# Minibinder variants against the proteic killer suppression protein

The target is the proteic killer suppression protein from Chitinophagaceae.

Target sequence: MEIVFKNQELEDIFRTGKETGKPRYGQVIVKAFVKTVIILKRAPNTMLLTKLRSLHFEALKHDLKGYHSVRVNDQYRLVFKVVKKGLKVRIMVETIEIYSLEDYH

Starting binder sequence: NIRRIRRRLRRELRRVFGRSRRTVRRFLRSFFRDVLGIDASRVVAEIVYYNEDDEEELGDFVSVLIEAHLERQ

The predicted pose of the binder on its target:
């Protein structure tokens, strides 16, 4: 799927594999975040995400209605939107817009 | 079919995961070659690097790559 970052810090972390300056997440979380984005990028559609038990792909409620999340690890989730575009008669393109990496608390 | 390929992957991965990183990489290289007909040596190293401690995550990661490859067919 196509990946668009709505969060510059997360885009920079994905591109370089590391944090700049003072660590916010730490190396373990950064590695898990990069892996998770690779999965989303390589997955052909969001239907596949529902079959991957380790991701815990879910639609969010209340304040985050219209967003989805997947598990990054035991402490963090990746929050994103799924944007669907009909480019041709039989082809839908799904874009993942990445917004935040959040603690479960 | 895809379901049978994924079941075979999960079964075999469960047998080898506890051994060593090298054994897991060797299994995955053979699996990609024998089942999909591709040389995935570089991709296999990346797969193991990101999933070294979790069998379920490793299986999910590999399943994504298998399904992406088969959709291009």
């Amino acid at each position: 799927m196509e990946i668009v970052f709505k969060n510059q810090e997360l885009e920079d972390i994905f591109r370089t594999g590391k944090e700049t300056g003072k660590p916010r997440y730490g190396q373990v979380i950064v590695k898990a975040f990069v892996k998770t984005v690779i999965i989303l990028k390589r997955a052909p559609n969001t239907m596949l995400l529902t079959k991957l038990r380790s991701l815990h792909f879910e639609a969010l409620k209340h304040d985050l209605k219209g967003y989805h999340s997947v598990r990054v690890n035991d402490q963090y989730r990746l929050v994103f939107k799924v944007v669907k575009k009909g480019l041709k008669v039989r082809i839908m393109v799904e874009t993942i817009e990445i917004y935040s990496l959040e603690d479960y608390h | 079919n895809i379901r049978r390929i994924r079941r075979r992957l999960r079964r075999e991965l469960r047998r080898v995961f506890g051994r060593s990183r090298r054994t897991v990489r060797r299994f995955l290289r053979s699996f990609f070659r024998d089942v999909l007909g591709i040389d995935a040596s570089r991709v296999v190293a990346e797969i193991v690097y990101y999933n070294e401690d979790d069998e379920e995550e490793l299986g999910d990661f590999v399943s994504v790559l298998i399904e992406a490859h088969l959709e291009r067919q």

All structures and binding effects described here are predicted by computation, not measured in a laboratory.

## Round 1: Tyr50Asp and Glu57Tyr

Binder Tyr50, in helix 3, rests against target Lys31, Val34, Lys35 and Ile38. Binder Glu57, in helix 4, forms a salt bridge with target Lys35. What happens when they become aspartate and tyrosine, respectively?

Result: The variant is far less likely to bind, by the model, and has no reliable placement on the target. Lost aromatic packing, a lost charge pair or both could be responsible. The starting sequence remains the working design.

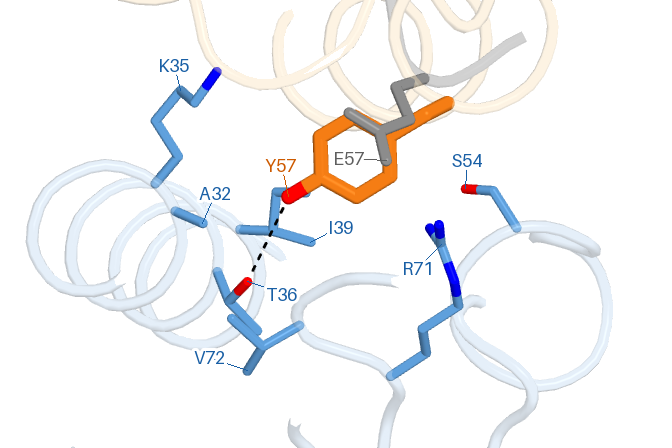
Glu57Tyr, with the old side chain gray, the new one orange, and target residues including Lys35, Ile39 and Ser54 blue. Only one of the repeated predictions is pictured each time, with dashes for its possible hydrogen bonds; the text counts only contacts that most of the models share.

## Round 2: Glu46Gln

Binder Glu46, in helix 3, makes a salt bridge with target Arg42. Can glutamine take its place?

Result: The change is expected to hurt badly and is dropped. No clear binding arrangement emerges. Glutamine is similar in size but neutral, which suggests that the negative charge matters.

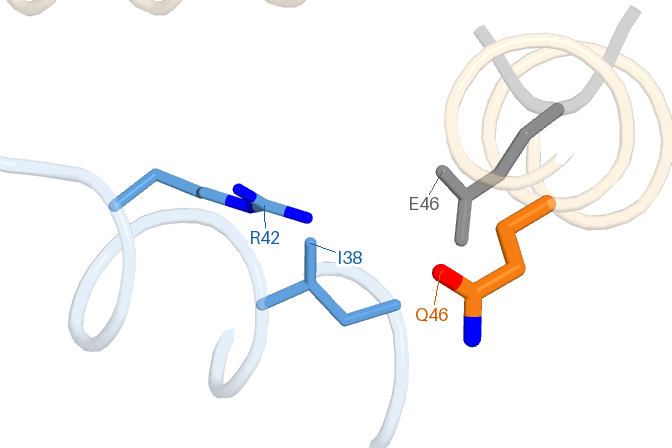
Glu46Gln beside target Ile38 and Arg42.

## Round 3: Tyr50Phe and Asn51Leu

Binder Tyr50 lies against the target helix bearing Val34, Lys35 and Ile38, while its helix 3 neighbor Asn51 only grazes target Lys35. How do phenylalanine at 50 and leucine at 51 fare together?

Result: The pair severely underperforms in silico and is set aside, with no dependable model of the complex. Both changes remove polar groups, but this round alone cannot separate their effects.

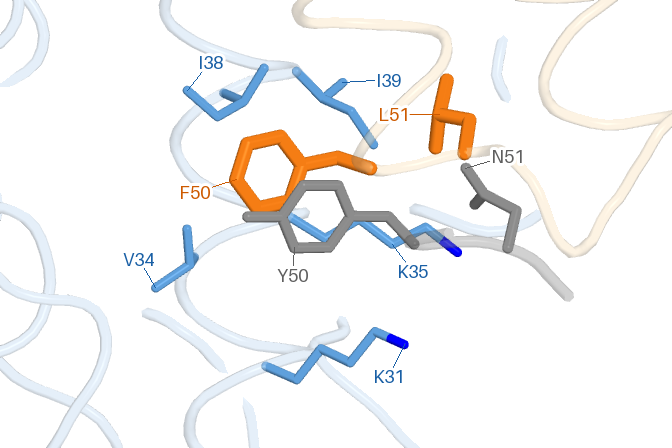
Tyr50Phe and Asn51Leu with target Lys31, Val34, Lys35, Ile38 and Ile39.

## Round 4: Val64Leu

Binder Val64, in helix 4, nestles among target Arg42, Ala43, Leu48 and Leu52. What does leucine, one carbon larger, do here?

Result: Leucine is expected to hurt greatly, so valine stays. The binder's position becomes uncertain. Since both residues are hydrophobic, the likely problem is fit within a snug site.

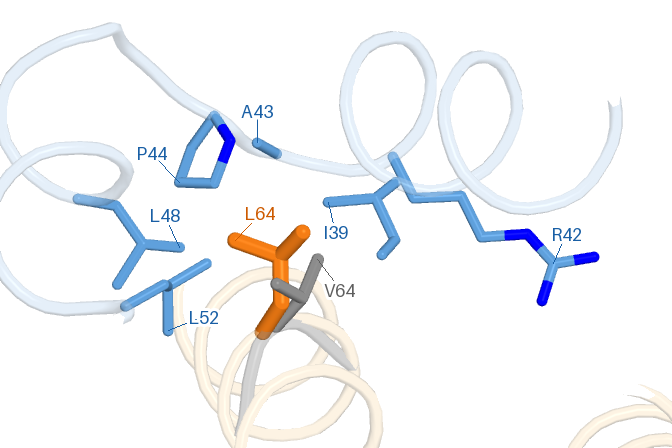
Val64Leu laid onto the earlier design's pose, near target Arg42, Ala43, Leu48 and Leu52.

## Round 5: Asn51Leu

Binder Asn51 makes only glancing contact with target Lys35. What happens when it becomes leucine with binder Tyr50 left in place?

Result: The variant outperforms the start in silico and becomes the working design. Leu51 packs against target Lys35 and Ile39, where the lysine's carbon chain and the isoleucine probably suit a nonpolar partner.

The binder also shifts. Its Glu46 now meets target Ile38, its Glu57 hydrogen-bonds to target Ser54, and its Phe61 reaches target Arg42. Binder Tyr49 and Tyr50 lose their contacts with target Lys31, including a backbone hydrogen bond from Tyr49.

This variant differs from that of round 3 only at position 50, implicating Tyr50Phe in that loss. The contacts do not explain why the tyrosine hydroxyl matters.

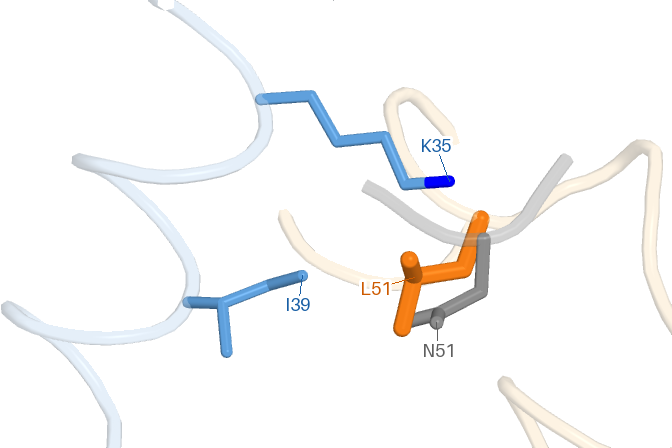
Asn51Leu beside target Lys35 and Ile39, with the old binder laid onto the new pose.

## Round 6: Tyr50His

Binder Tyr50 now covers target Val34, Lys35 and Ile38. How does a histidine ring compare?

Result: The variant is less likely to bind, by the model, and tyrosine is retained. His50 still touches target Lys35 and Ile38 but misses Val34, and binder Glu67 loses contact with target Leu48. The smaller, more polar ring probably covers this patch less well.

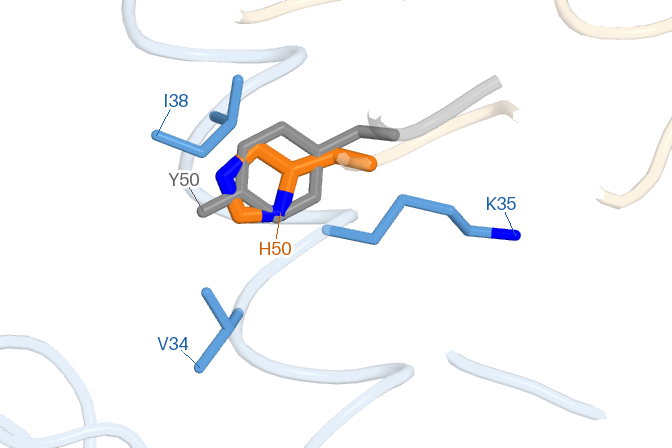
Tyr50His with target Val34, Lys35 and Ile38.

## Round 7: Val43Ala

Binder Val43, in helix 3, just brushes target Arg42. What is the effect of trimming it to alanine?

Result: The change is expected to hurt and is not kept. Ala43 brushes target Arg42 much as valine does, and binder Glu46 even gains a salt bridge with target Lys41. These contacts leave the decline unexplained.

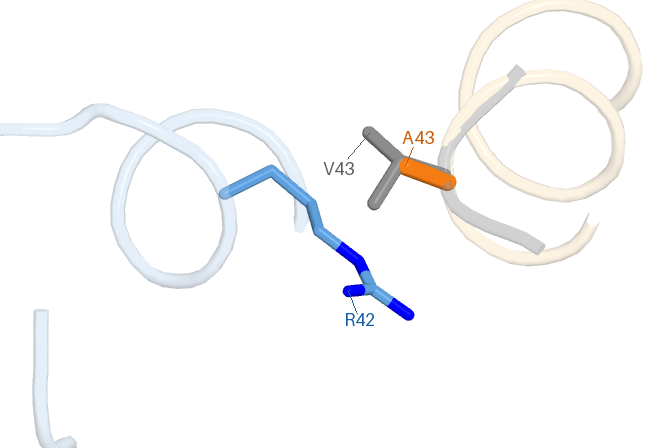
Val43Ala next to target Arg42.

## Round 8: Glu57Lys

Binder Glu57 pairs with target Lys35 and hydrogen-bonds to target Ser54. What follows when lysine reverses its charge?

Result: By the model, this variant is much less likely to bind, and it finds no convincing position on the target. Lysine presumably turns attraction to target Lys35 into repulsion. Glutamate stays.

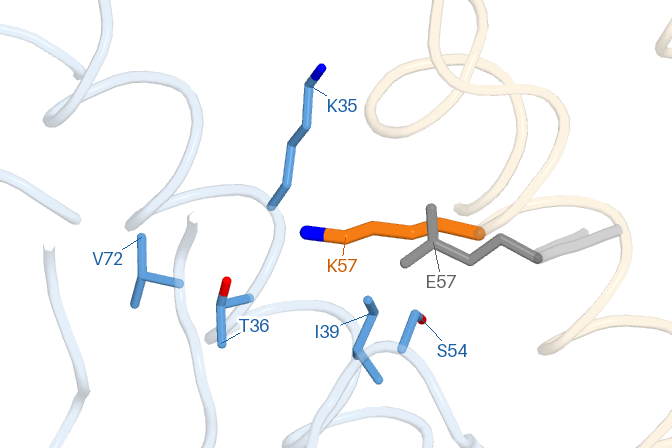
Glu57Lys among target Lys35, Thr36, Ile39, Ser54 and Val72.

## Round 9: Glu46Tyr

Binder Glu46 lies against target Ile38 while forming its salt bridge with target Arg42. How does tyrosine do in this spot?

Result: Tyrosine underperforms by a wide margin in silico and is discarded. The complex is too uncertain to assign contacts. As with glutamine, the negative charge is gone, again pointing to the salt bridge.

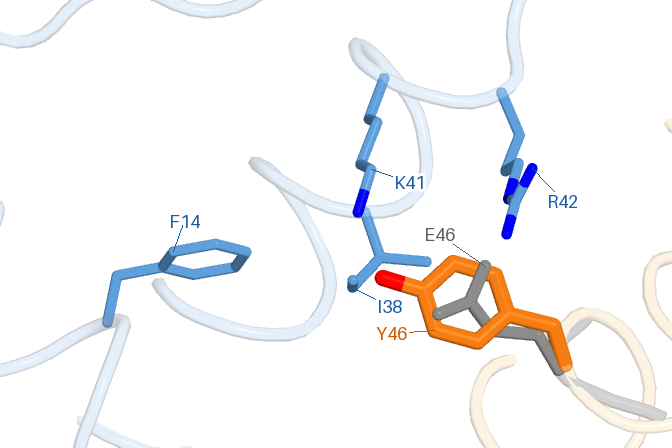
Glu46Tyr laid onto the earlier design's pose, with target Phe14, Ile38, Lys41 and Arg42.

## Round 10: Tyr50Glu and Leu65Trp

Binder Tyr50 contacts target Val34, Lys35 and Ile38, and binder Leu65, in helix 4, leans on target Pro44. What if they become glutamate and tryptophan, respectively?

Result: Together the changes are expected to hurt severely, and neither is kept. No trustworthy arrangement is predicted. Glutamate may suit the nonpolar patch poorly, or tryptophan may crowd the interface, but their effects are not separated.

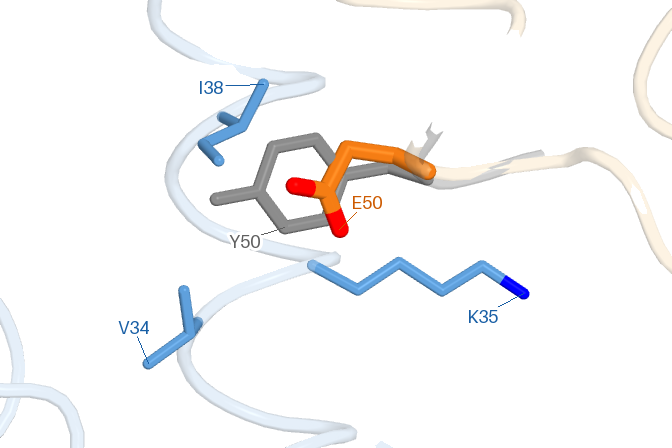
Tyr50Glu with target Val34, Lys35 and Ile38.

## Round 11: Arg42Tyr and Tyr50His

The binder's own Arg42, in helix 3, has no consistent target contact, whereas its Tyr50 sits on target Val34, Lys35 and Ile38. What comes of combining tyrosine at 42 with histidine at 50?

Result: The combination is far less likely to bind, by the model, and cannot be placed reliably. The working design stands. Tyr50His alone costs less, so Arg42Tyr appears to add harm in this pairing, for reasons the contacts do not reveal.

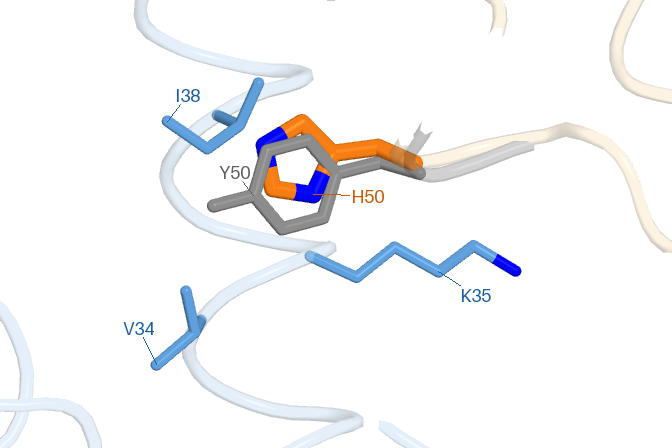
Tyr50His laid onto the earlier design's pose, beside target Val34, Lys35 and Ile38.

## Round 12: Ala68Gly

Binder Ala68, in helix 4, touches Pro44 in a target loop. What happens when a change to glycine removes its methyl group?

Result: The change is expected to help, and it joins Asn51Leu in the working design. Gly68 only skims target Pro44 and Leu48. Glycine usually destabilizes a helix, but here the extra room may let the binder settle more comfortably against the target. The contacts alone do not establish this.

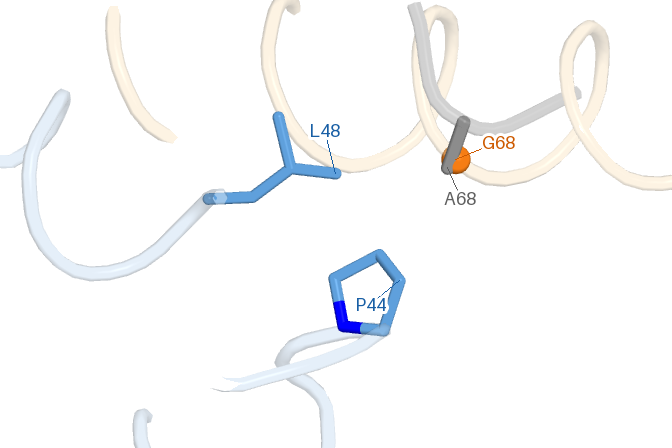
Ala68Gly near target Pro44 and Leu48.

## Round 13: Phe61His

Binder Phe61, in helix 4, is tucked against target Ile39, Arg42, Ala43 and Leu52. Can histidine fill the same role?

Result: Histidine greatly underperforms in silico, so phenylalanine remains. His61 keeps target Ile39 and Leu52 but loses Arg42 and Ala43, although binder Leu65 picks up contact with target Arg42. This largely hydrophobic site seems to favor the larger, nonpolar ring.

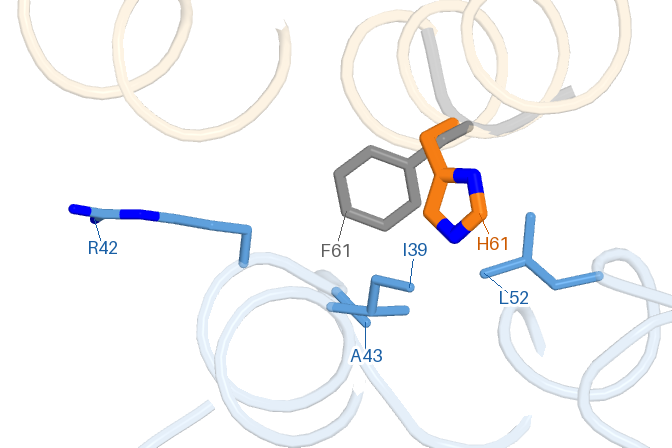
Phe61His among target Ile39, Arg42, Ala43 and Leu52.

## Round 14: Glu52Gly and Glu71Met

Binder Glu52, in a loop, now has no lasting target contact, and binder Glu71, in helix 4, only lightly touches target Asn45 and Leu48. How do glycine at 52 and methionine at 71 fare?

Result: The variant is more likely to bind, by the model, and both changes enter the working design. Met71 rests against target Met47, while Gly52 still has no regular partner. The new hydrophobic contact is a plausible contributor, but so are loop flexibility and reduced negative charge, and neither change is tested alone.

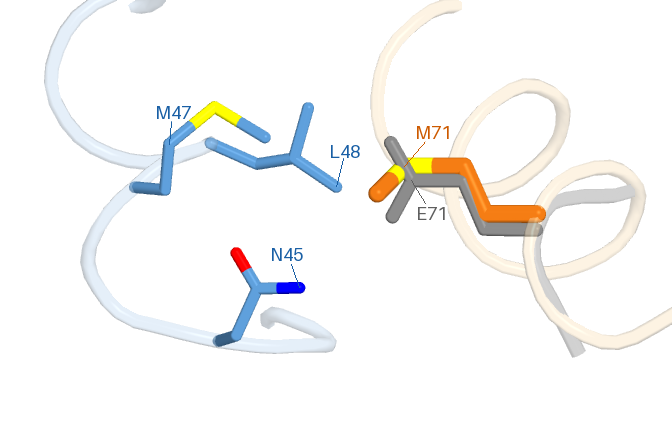
Glu71Met with target Asn45, Met47 and Leu48.

## Round 15: Asp60Leu

In the working design, binder Asp60, in helix 4, makes only marginal contact with target Leu52. What does leucine do in its place?

Result: Leucine is expected to hurt substantially and is left out. The model offers no well-defined complex. Such slight contact does not explain so large a loss, though Asp60 hydrogen-bonds to target Ser54 and the backbone of Arg53 and Ser54 in the starting design, hinting at a polar role.

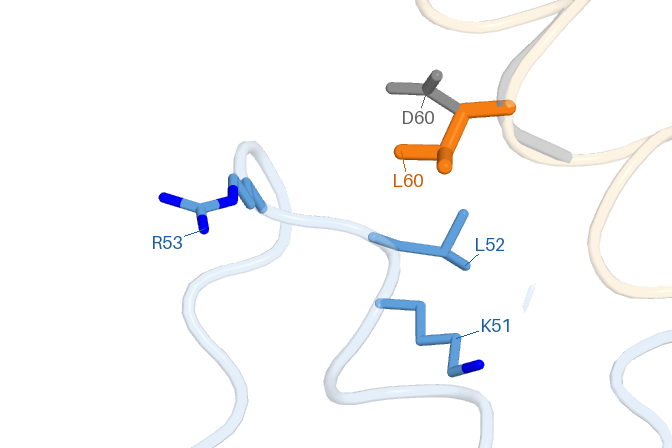
Asp60Leu laid onto the earlier design's pose, near target Lys51, Leu52 and Arg53.

## Round 16: Glu46Gln and Asp60Met

Binder Glu46 touches target Ile38 and pairs with target Arg42, while binder Asp60 grazes target Leu52. What happens when they become glutamine and methionine, respectively?

Result: The pair heavily underperforms in silico, with no credible binding arrangement, and is dropped. Glu46Gln alone is very costly in the starting design, so it may suffice to explain the loss. The contribution of Asp60Met is unknown.

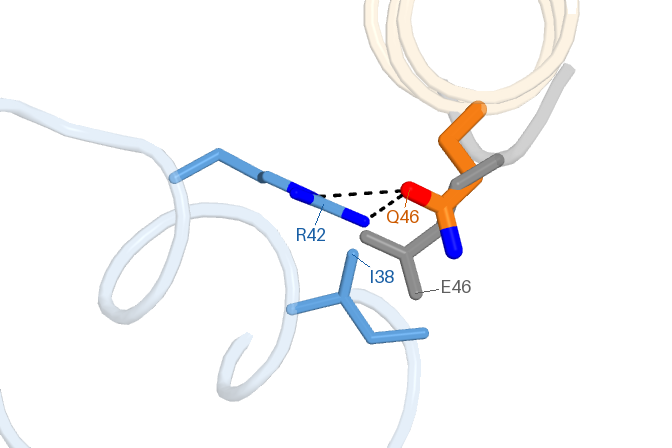
Glu46Gln with target Ile38 and Arg42.

## The best design

The best of the series is the working design from round 14, carrying Asn51Leu, Glu52Gly, Ala68Gly and Glu71Met. By the model, it is far more likely to bind than the start, and its interface is predicted with confidence.

Final binder sequence: NIRRIRRRLRRELRRVFGRSRRTVRRFLRSFFRDVLGIDASRVVAEIVYYLGDDEEELGDFVSVLIEGHLMRQ

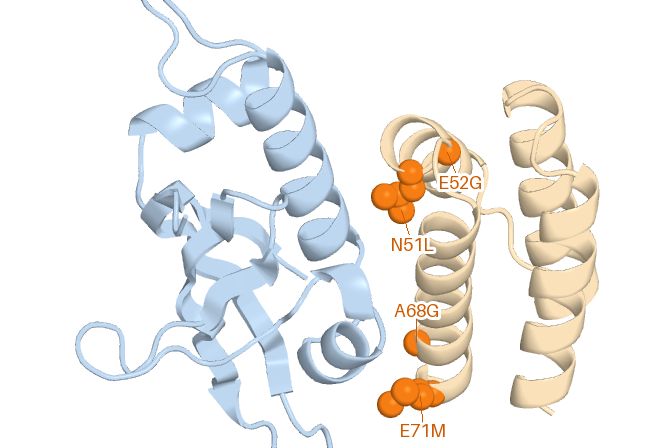
The whole final complex, with the target pale blue, the binder pale orange, and side chains that differ from the start as orange spheres.

## What this target wants from a binder

The predictions favor a hydrophobic center presented by binder helices 3 and 4. They prefer tyrosine at binder position 50 against target Val34, Lys35 and Ile38, and leucine at 51 against target Lys35 and Ile39. Binder Phe61 supplies a nonpolar ring for target Ile39, Arg42, Ala43 and Leu52, while the binder's compact Val64 fits target Pro44, Leu48 and Leu52. Binder Val43, which rests on target Arg42 in the final complex, is preferred over alanine.

Around this center, the predictions favor acidic side chains facing basic ones, notably binder Glu46 with target Arg42 and binder Glu57 with target Lys35. Binder Glu67 also pairs with target Lys51, though it is never varied. Glycine is favored at binder position 68, as is the combination of Gly52 with Met71, the latter reaching target Met47.

The predictions argue against neutralizing binder Glu46, reversing the charge of Glu57, enlarging Val64 to leucine, or putting histidine at 50 or 61. Even phenylalanine at 50 and leucine at the lightly contacting position 60 are disfavored, so neither chemical similarity nor sparse contact makes a change safe.